# Questions and answers on a nanobody against chorismate mutase

The target is chorismate mutase from Rhodospirillales, possibly one domain of it.

Target sequence: MKLLQAHRRRIDELDDRIVRLFAERYGIIEEVAVIKAEHGIPSVLADRVTEVIERNAKYAEELGLDPDLVRRIYTLMVDEACAMEDRLMKKPA

Starting nanobody sequence, numbered straight along the chain: QVQLQESGGGLVQPGGSLRLSCAASGTEAFIAIVGWYRQAPGKERELVASISSRGSGGYAESVEGRFTISRDNVKNTLYLQMNSLKPEDTAMYYCRDYLTNSWGQGTQVTVSS

Folding the sequences together gives this model.
């Protein structure tokens, strides 16, 4: 199927950028966790979980994407972020 | 399809304790972060606590130190242990599965002097 090769290369290039952005996002989460631990700020605030998920689901709808798809993606990403912050903030010296 | 059923609500005196349960059924139930919300009469529904799939919990400031969220991923059950209950904790309590955007029908908690 040579017809699809150019489209597949375009998709692969986008997927590379998407995965890099995920890594950058989790890098920021790690930085936030360190700051919270240094200043005695509680870990991830539950109210932010809902805000992040629903904001991005709404943005997805504006872009013509299925908001439920994006909600599911961000729910999984937030779930991992919460676990990461908890681990980093409870780390012994 | 995910179905959520809360239980364990009731009438309790101030300072008392209750343990809420939320049983989930369905193929995608309780895979990721889940939480408890509550709605008092005349107020908006508010987040009480949430817990990640790996057990990381977060709490609203009004309940921190008094409530404990936990989950059993084998039984697909979410819990809320509520201690030192106050009249302002009176509300309908709802379980939410964020991944499927599913809600239960709620269980009533009434704290009366």
């Amino acid at each position: 199927m040579k017809l699809l090769q150019a489209h597949r290369r375009r998709i692969d290039e986008l997927d590379d950028r998407i995965v890099r952005l995920f890594a950058e996002r989790y890098g920021i989460i790690e930085e936030v966790a360190v700051i919270k631990a240094e200043h005695g700020i509680p870990s991830v605030l539950a109210d932010r979980v809902t805000e992040v998920i629903e904001r991005n689901a709404k943005y997805a709808e504006e872009l013509g994407l299925d908001p439920d798809l994006v909600r599911r993606i961000y729910t999984l990403m937030v779930d991992e972020a919460c676990a990461m912050e908890d681990r980093l903030m409870k780390k012994p010296a | 399809q995910v179905q959520l059923q809360e239980s364990g609500g009731g009438l309790v005196q101030p300072g008392g304790s209750l343990r809420l349960s939320c049983a989930a059924s369905g193929t995608e139930a309780f895979i990721a972060i889940v939480g408890w919300y509550r709605q008092a009469p005349g107020k908006e529904r508010e987040l009480v606590a949430s817990i990640s799939s790996r057990g990381s919990g977060g709490y609203a400031e009004s309940v921190e130190g008094r409530f404990t969220i936990s989950r059993d991923n084998v039984k697909n059950t979410l819990y809320l242990q509520m201690n030192s209950l106050k009249p302002e904790d009176t509300a309908m309590y709802y379980c939410r599965d964020y991944l499927t955007n599913s809600w239960g029908q709620g269980t009533q908690v009434t704290v009366s002097s």

The structures and outcomes here are all computer predictions of binding, based on how a model judges the interface, and none has been measured.

## 1. Ala32→Gly

Q: The starting design is the first template. Its Ala32, in CDR1, packs its small methyl group against the target's Asp79. What happens if the change Ala32→Gly removes that methyl?

A: The candidate is less likely to bind, by the model, and the template stays as it is. The model does not settle on a reliable placement for it, so no new contacts can be read. A plausible reason is that glycine has no side chain to offer Asp79, leaving that small contact unfilled.

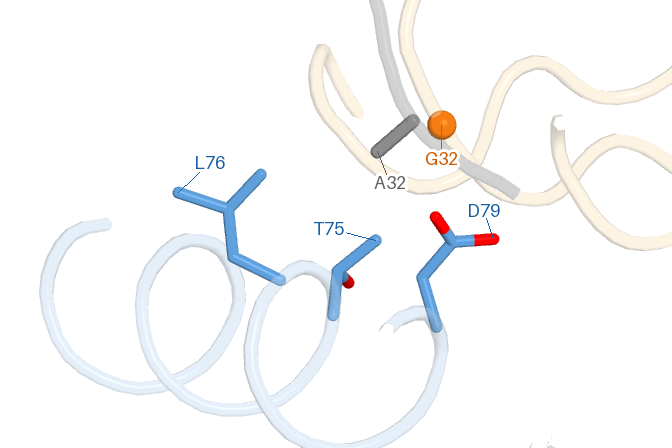
Close-up of Ala32→Gly, with the old side chain in gray, the new one in orange and the target's Thr75, Leu76 and Asp79 in blue. Here and below, any dashes link polar atoms that lie close in one sampled model; a bond that most other predictions lack is treated as absent in the text.

## 2. Ser52→Ile

Q: Ser52 lies in CDR2 and only grazes the target's Asp79, Cys82 and Ala83. How does the change Ser52→Ile, from a small polar side chain to a larger greasy one, affect the prediction?

A: Computed binding goes up, and Ile52 is carried into the template. The new side chain packs against the target's Val44, Asp79, Cys82 and Ala83. There are losses elsewhere: the binder's Ile33 no longer packs on Asp79, and its Tyr37 gives up a hydrogen bond to Thr50. The likely gain is greasy surface, since isoleucine can cover Val44, Cys82 and Ala83 in a way serine cannot.

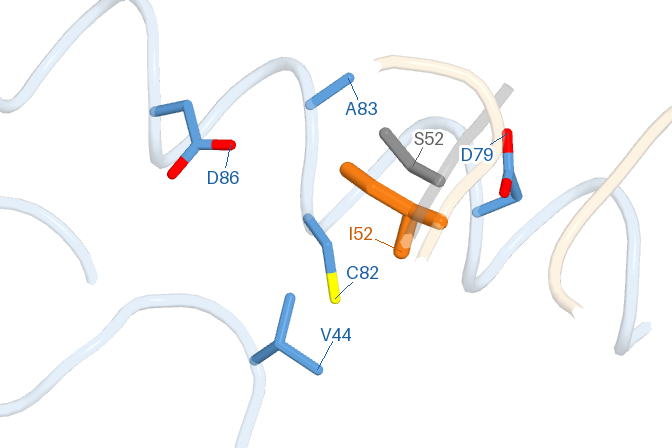
Close-up of Ser52→Ile beside the target's Val44, Asp79, Cys82, Ala83 and Asp86.

## 3. Tyr98→Asp

Q: In CDR3, the template's Tyr98 hydrogen-bonds to the target's Thr50 and packs on Ile53 and Thr75. Can a short, negatively charged side chain take over, through the change Tyr98→Asp?

A: This one is expected to hurt badly, and the template keeps Tyr98. No trustworthy arrangement of the complex emerges, so the contacts of Asp98 remain unknown. The probable cause is the loss of a broad aromatic ring beside Ile53, where a small charged group is a poor substitute.

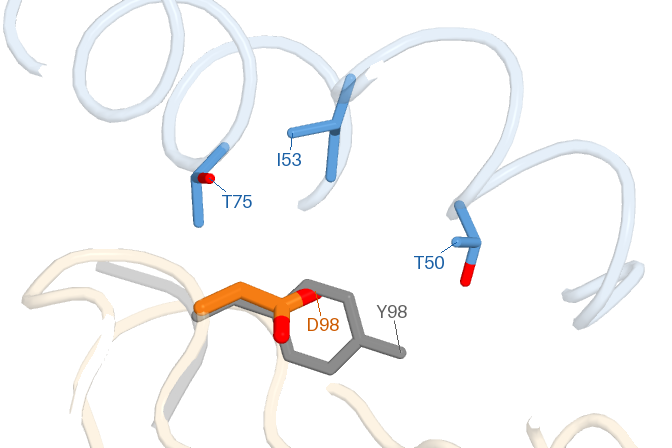
Close-up of Tyr98→Asp, the variant laid onto the earlier design's pose, with the target's Thr50, Ile53 and Thr75.

## 4. Arg54→Tyr

Q: Arg54, in CDR2, forms a salt bridge with the target's Glu80 and packs on Ala83, but it also sits close to Arg87, which carries the same charge. What does the change Arg54→Tyr do?

A: It is predicted to be neutral, so the template is unchanged. Tyr54 makes only a light contact with the target's Asp86, while the binder's neighboring Ser56 gains a hydrogen bond to Asp86 through its backbone. Losing a salt bridge might be expected to cost more. One possible reading is that relief from the nearby Arg87 offsets part of the loss.

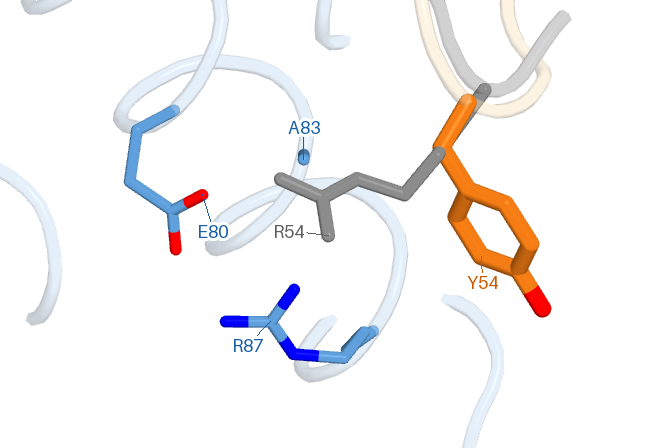
Close-up of Arg54→Tyr with the target's Glu80, Ala83 and Arg87.

## 5. Ser56→Ala

Q: Ser56, also in CDR2, hydrogen-bonds to the target's Asp86. The change Ser56→Ala takes away the hydroxyl and leaves a methyl. Does the design depend on that bond?

A: Apparently not: the candidate and the template come out about level in the prediction, and Ser56 stays. Ala56 lies lightly against the target's Ser43, Val44 and Asp86. The hydrogen bond probably contributes little overall, perhaps because Asp86 can be satisfied by water when serine is absent.

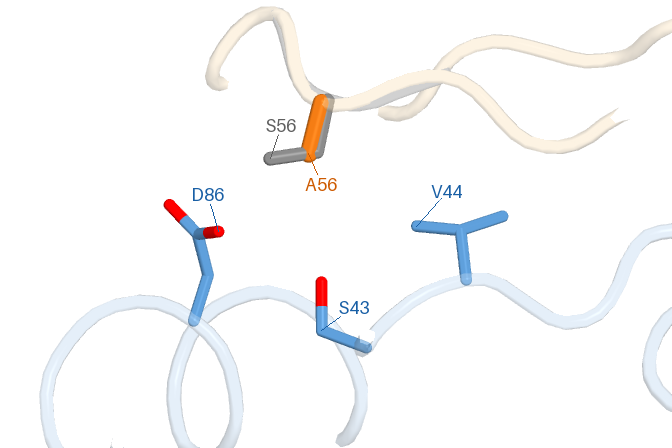
Close-up of Ser56→Ala with the target's Ser43, Val44 and Asp86.

## 6. Gly57→Val

Q: Gly57 is a CDR2 residue with no side chain, and it just brushes the target's Val44. Would the change Gly57→Val, which puts a greasy branched group there, add useful contact?

A: The model predicts the change to be deleterious, and Gly57 remains in the template. It gives no dependable placement for the candidate, so what Val57 would touch cannot be said. Valine is both bulkier and stiffer in its backbone than glycine, and either property may disturb this part of the loop.

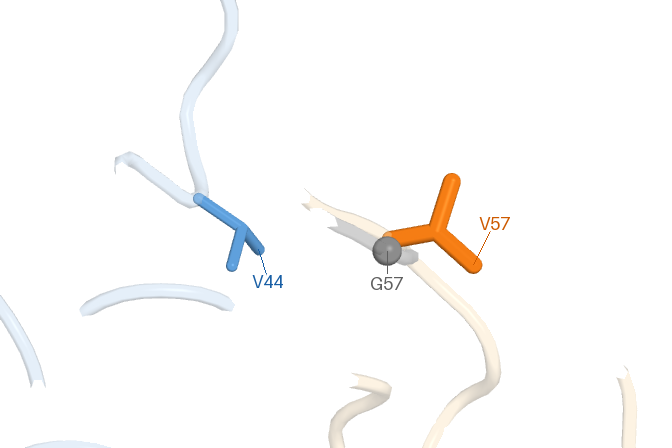
Close-up of Gly57→Val beside the target's Val44.

## 7. Glu28→Asp

Q: Glu28, in CDR1, makes a salt bridge with the target's Arg72. The change Glu28→Asp keeps the negative charge but shortens the side chain. Is the charge enough?

A: Computed binding stays about the same, and the template keeps Glu28. Asp28 has no steady contact with the target, so the salt bridge is gone, most simply because the shorter side chain does not reach. That its loss costs so little suggests this bridge adds little to the predicted binding.

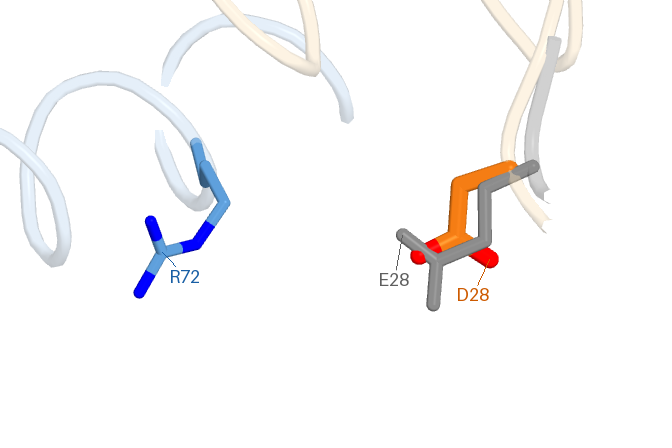
Close-up of Glu28→Asp with the target's Arg72.

## 8. Tyr59→Lys

Q: At the end of CDR2, Tyr59 lightly touches the target's Ala46. What follows from the change Tyr59→Lys, which swaps an aromatic ring for a flexible, positively charged chain?

A: The candidate falls behind in the prediction, and Tyr59 is retained. With no reliable pose to examine, the fate of the Ala46 contact is unclear. The likely trouble is that a charged lysine is less at ease than tyrosine next to a small nonpolar residue.

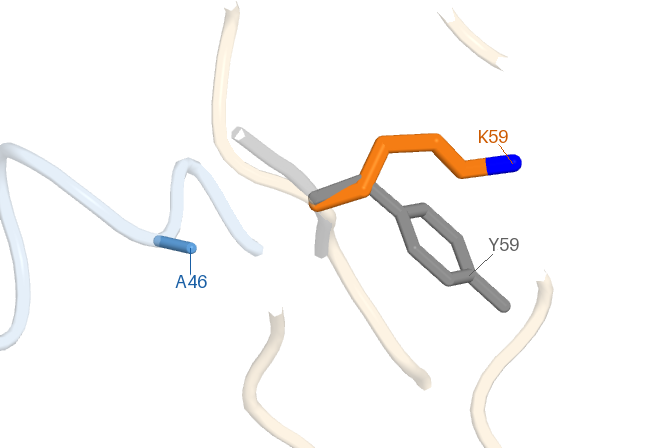
Close-up of Tyr59→Lys with the target's Ala46.

## 9. Leu99→Tyr

Q: Leu99, in CDR3, packs on the target's Arg72, Thr75 and Leu76. Does the change Leu99→Tyr, to an aromatic side chain with a hydroxyl, suit this surface?

A: By the model, this candidate is more likely to bind, and Tyr99 joins Ile52 in the template. It packs on the target's Arg72 and Leu76, while the contact with Thr75 drops away. The number of neighbors therefore does not account for the gain. A flat aromatic ring can lie well against both an arginine and a leucine, which may be why it is favored.

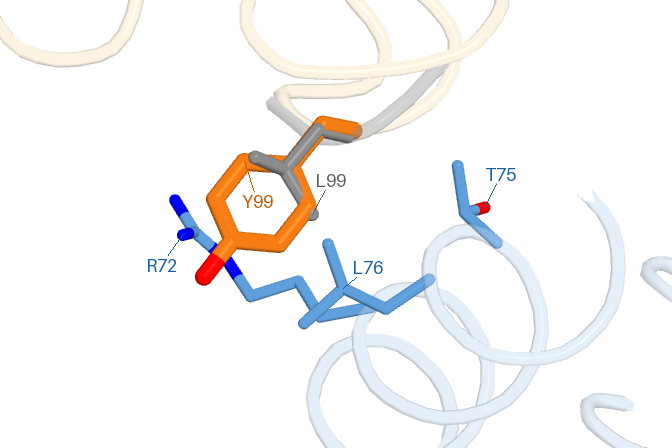
Close-up of Leu99→Tyr with the target's Arg72, Thr75 and Leu76.

## 10. Ser50→Ala

Q: Ser50 is at the start of CDR2, lightly touching the target's Val44 and Ala46. What does the change Ser50→Ala, the loss of a single hydroxyl, do there?

A: It is expected to help, and Ala50 enters the template. The contacts are the same as before, light touches on Val44 and Ala46, so they do not explain the improvement. At most, a methyl is a better match than a hydroxyl for two nonpolar neighbors.

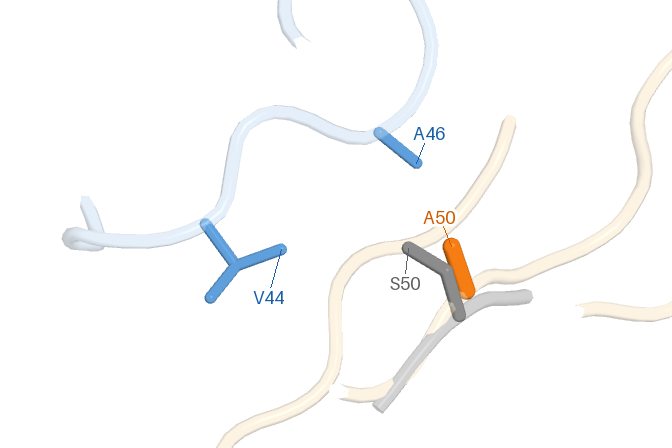
Close-up of Ser50→Ala with the target's Val44 and Ala46.

## 11. Arg54→Pro

Q: The template still has Arg54, bridged to the target's Glu80, packed on Ala83 and near the like-charged Arg87. How does the change Arg54→Pro compare with the earlier tyrosine?

A: Computed binding goes down sharply, and Arg54 stays. Pro54 still packs on the target's Ala83 but has no salt bridge to Glu80, and the binder's Leu47 loses its packing on Asp47. Tyrosine also gave up the salt bridge without a clear penalty, so that loss alone is a weak explanation. Proline's rigid backbone, which may reshape the loop, is a likelier one.

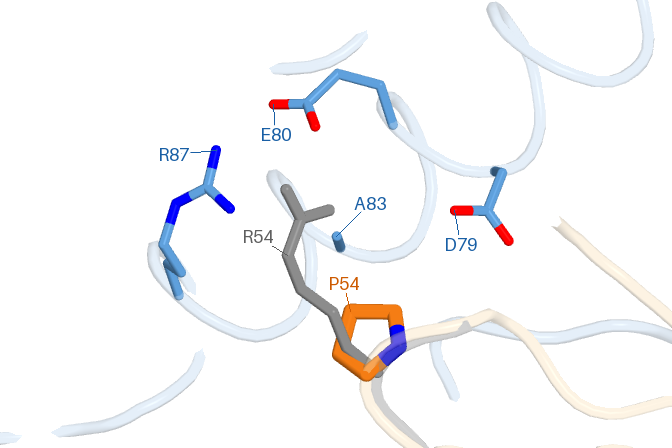
Close-up of Arg54→Pro with the target's Asp79, Glu80, Ala83 and Arg87.

## 12. Ala32→Ser

Q: Position 32 in CDR1 comes up again. Ala32 packs on the target's Asp79, and the change Ala32→Ser keeps the side chain small while adding a hydroxyl. What does that bring?

A: The candidate comes out ahead in the prediction, and Ser32 is carried forward. It hydrogen-bonds to the target's Asp79, and the binder's Ile33 gains packing on Thr75. The new hydrogen bond is the simplest reason: a small polar group answers the charge of Asp79 better than a methyl does, and much better than glycine's bare backbone.

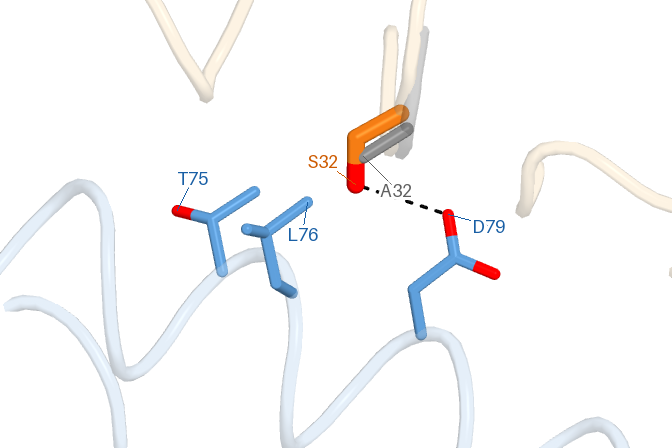
Close-up of Ala32→Ser with the target's Thr75, Leu76 and Asp79.

## 13. Ser56→Ala, in the newer template

Q: Ser56 again hydrogen-bonds to the target's Asp86, but the surroundings now include Ser32, Ala50 and Tyr99. Does the change Ser56→Ala matter more here?

A: No real difference appears, and the template keeps Ser56. Ala56 packs on Asp86 in place of the hydrogen bond. As before, the bond seems to be worth little, and a small side chain of either kind is accepted.

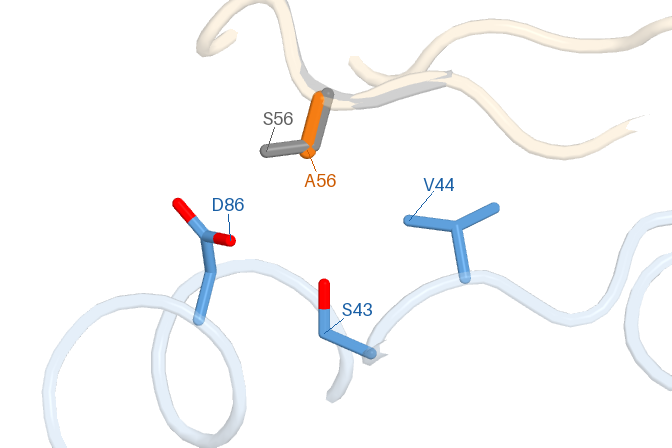
Close-up of Ser56→Ala in the newer template, with the target's Ser43, Val44 and Asp86.

## 14. Ser53→Gly

Q: Ser53, in CDR2, is held to the target's Asp79 by two hydrogen bonds, one from its backbone and one from its side chain. What if the change Ser53→Gly leaves only the backbone?

A: The model rates this candidate far less likely to bind, so Ser53 stays. Gly53 keeps the backbone hydrogen bond to Asp79. Around it, Ile52 gains packing on the target's Ala46 and Val49, while Ile33 loses Val49 and Val78, and Leu47 loses Asp47. The missing side-chain hydrogen bond is a likely part of the cost, and glycine's looser backbone may add to it.

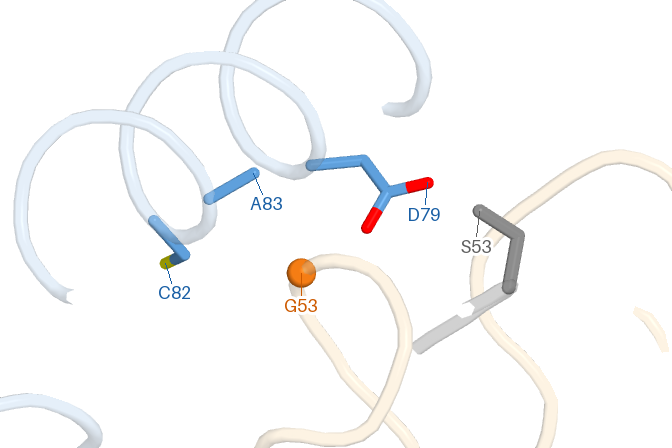
Close-up of Ser53→Gly, the old binder laid onto the new pose, with the target's Asp79, Cys82 and Ala83.

## 15. Ile52→Ser

Q: Ile52 now packs on the target's Asp79, Cys82 and Ala83. The change Ile52→Ser restores the residue of the starting design. Is the isoleucine still useful in the newer template?

A: It seems so, because the reversal is expected to hurt, and Ile52 is kept. Ser52 only skims Asp79 and Cys82, and Leu47 of the binder loses its packing on Asp47. This agrees with the opposite change seen earlier: serine is probably too small and polar to cover the greasy patch.

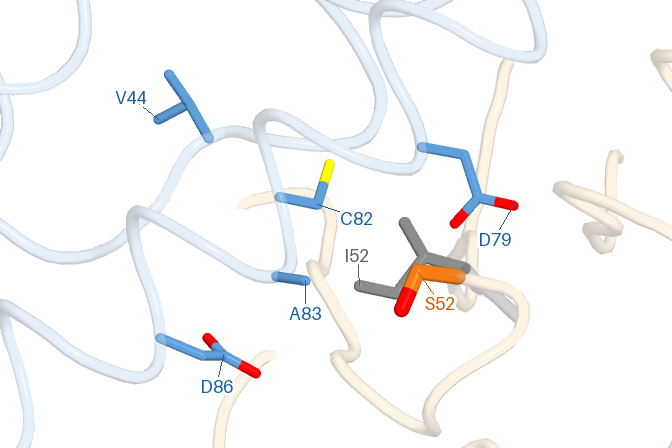
Close-up of Ile52→Ser with the target's Val44, Asp79, Cys82, Ala83 and Asp86.

## 16. Ser56→Arg

Q: With Ser56 hydrogen-bonded to the target's acidic Asp86, does the change Ser56→Arg, to a long and positively charged side chain, gain anything?

A: The prediction barely moves, and Ser56 remains. Arg56 forms a salt bridge with Asp86 and packs on it and on Val44, and the binder's Ile52 also gains contact with Val44. Yet Arg56 comes close to the target's Lys90, which has the same charge. That repulsion may cancel some of what the salt bridge offers.

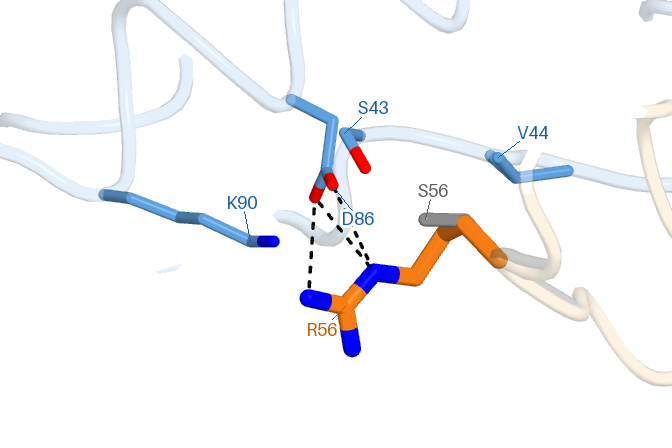
Close-up of Ser56→Arg with the target's Ser43, Val44, Asp86 and Lys90.

## 17. Gly58→Leu

Q: Gly58, in CDR2, lightly touches the target's Val44 and Ala46. Both neighbors are nonpolar, so how does the change Gly58→Leu fare?

A: It falls far behind in the prediction, and the template keeps Gly58. Leu58 does pack on Ala46, and the binder's Tyr37 gains a hydrogen bond to Thr50. Against that, Ile33 loses Val49 and Leu47 loses Asp47. The bulk of leucine probably pushes neighboring parts of the interface out of place.

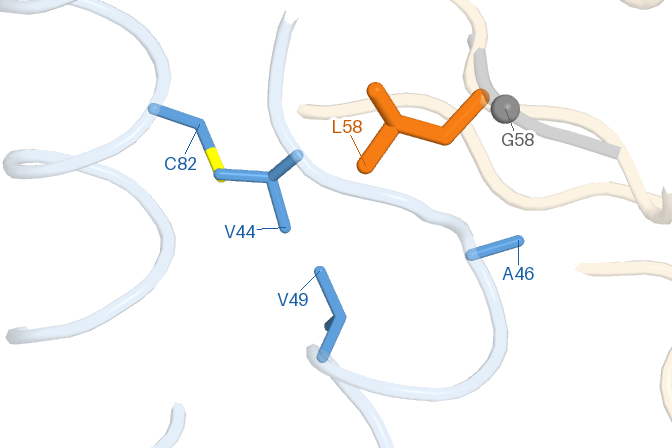
Close-up of Gly58→Leu with the target's Val44, Ala46, Val49 and Cys82.

## 18. Gly58→Ala

Q: Perhaps leucine is simply too large. Does the change Gly58→Ala, which adds only a methyl, fit beside the target's Val44 and Ala46?

A: This change too is predicted to be strongly deleterious, and Gly58 stays. Ala58 packs on the target's Val44, Leu45 and Ala46, but Leu47 loses Asp47 and Ile52 loses Asp79. Since even a methyl is costly, the position probably needs glycine itself, for its small size, its backbone freedom or both.

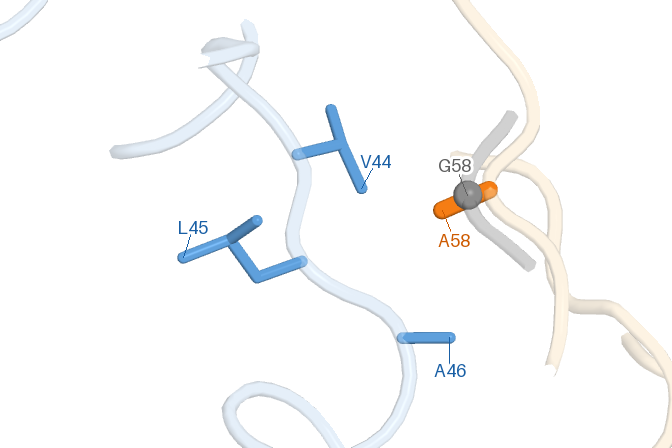
Close-up of Gly58→Ala with the target's Val44, Leu45 and Ala46.

## The final design

Q: Which design is the overall best?

A: It is the template that gained Ser32, and it differs from the start by Ser52→Ile, Leu99→Tyr, Ser50→Ala and Ala32→Ser. By the model it is far more likely to bind than the starting design, and its predicted interface is a confident one.

Final sequence: QVQLQESGGGLVQPGGSLRLSCAASGTEAFISIVGWYRQAPGKERELVAAIISRGSGGYAESVEGRFTISRDNVKNTLYLQMNSLKPEDTAMYYCRDYYTNSWGQGTQVTVSS

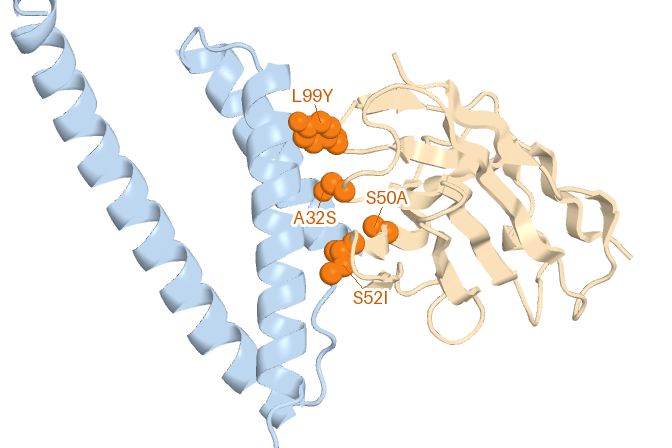
The whole final complex, with the target in pale blue, the binder in pale orange and the side chains that differ from the start as orange spheres.

## What this target wants from a binder

Q: Which binder positions carry the interface, and what does each need?

A: The predictions favor a close fit around the target's Asp79. Position 32 does best with a small side chain that can hydrogen-bond, and position 53 with serine. Beside them, position 52 calls for a greasy side chain to cover Cys82 and Ala83. In CDR3, an aromatic residue is favored at 99, against Arg72 and Leu76, and tyrosine at 98, near Thr50 and Ile53, is far better than aspartate. Alanine at 50 also helps, though its contacts do not show why.

Q: What is best avoided, and where is there freedom?

A: The predictions speak against side chains at Gly57 and Gly58, proline at 54 and lysine at 59. Position 56 tolerates serine, alanine or arginine, and aspartate at 28 or tyrosine at 54 changes little. A new salt bridge or extra packing is therefore no promise of better predicted binding: the loop's shape and the surrounding contacts have to survive the change as well.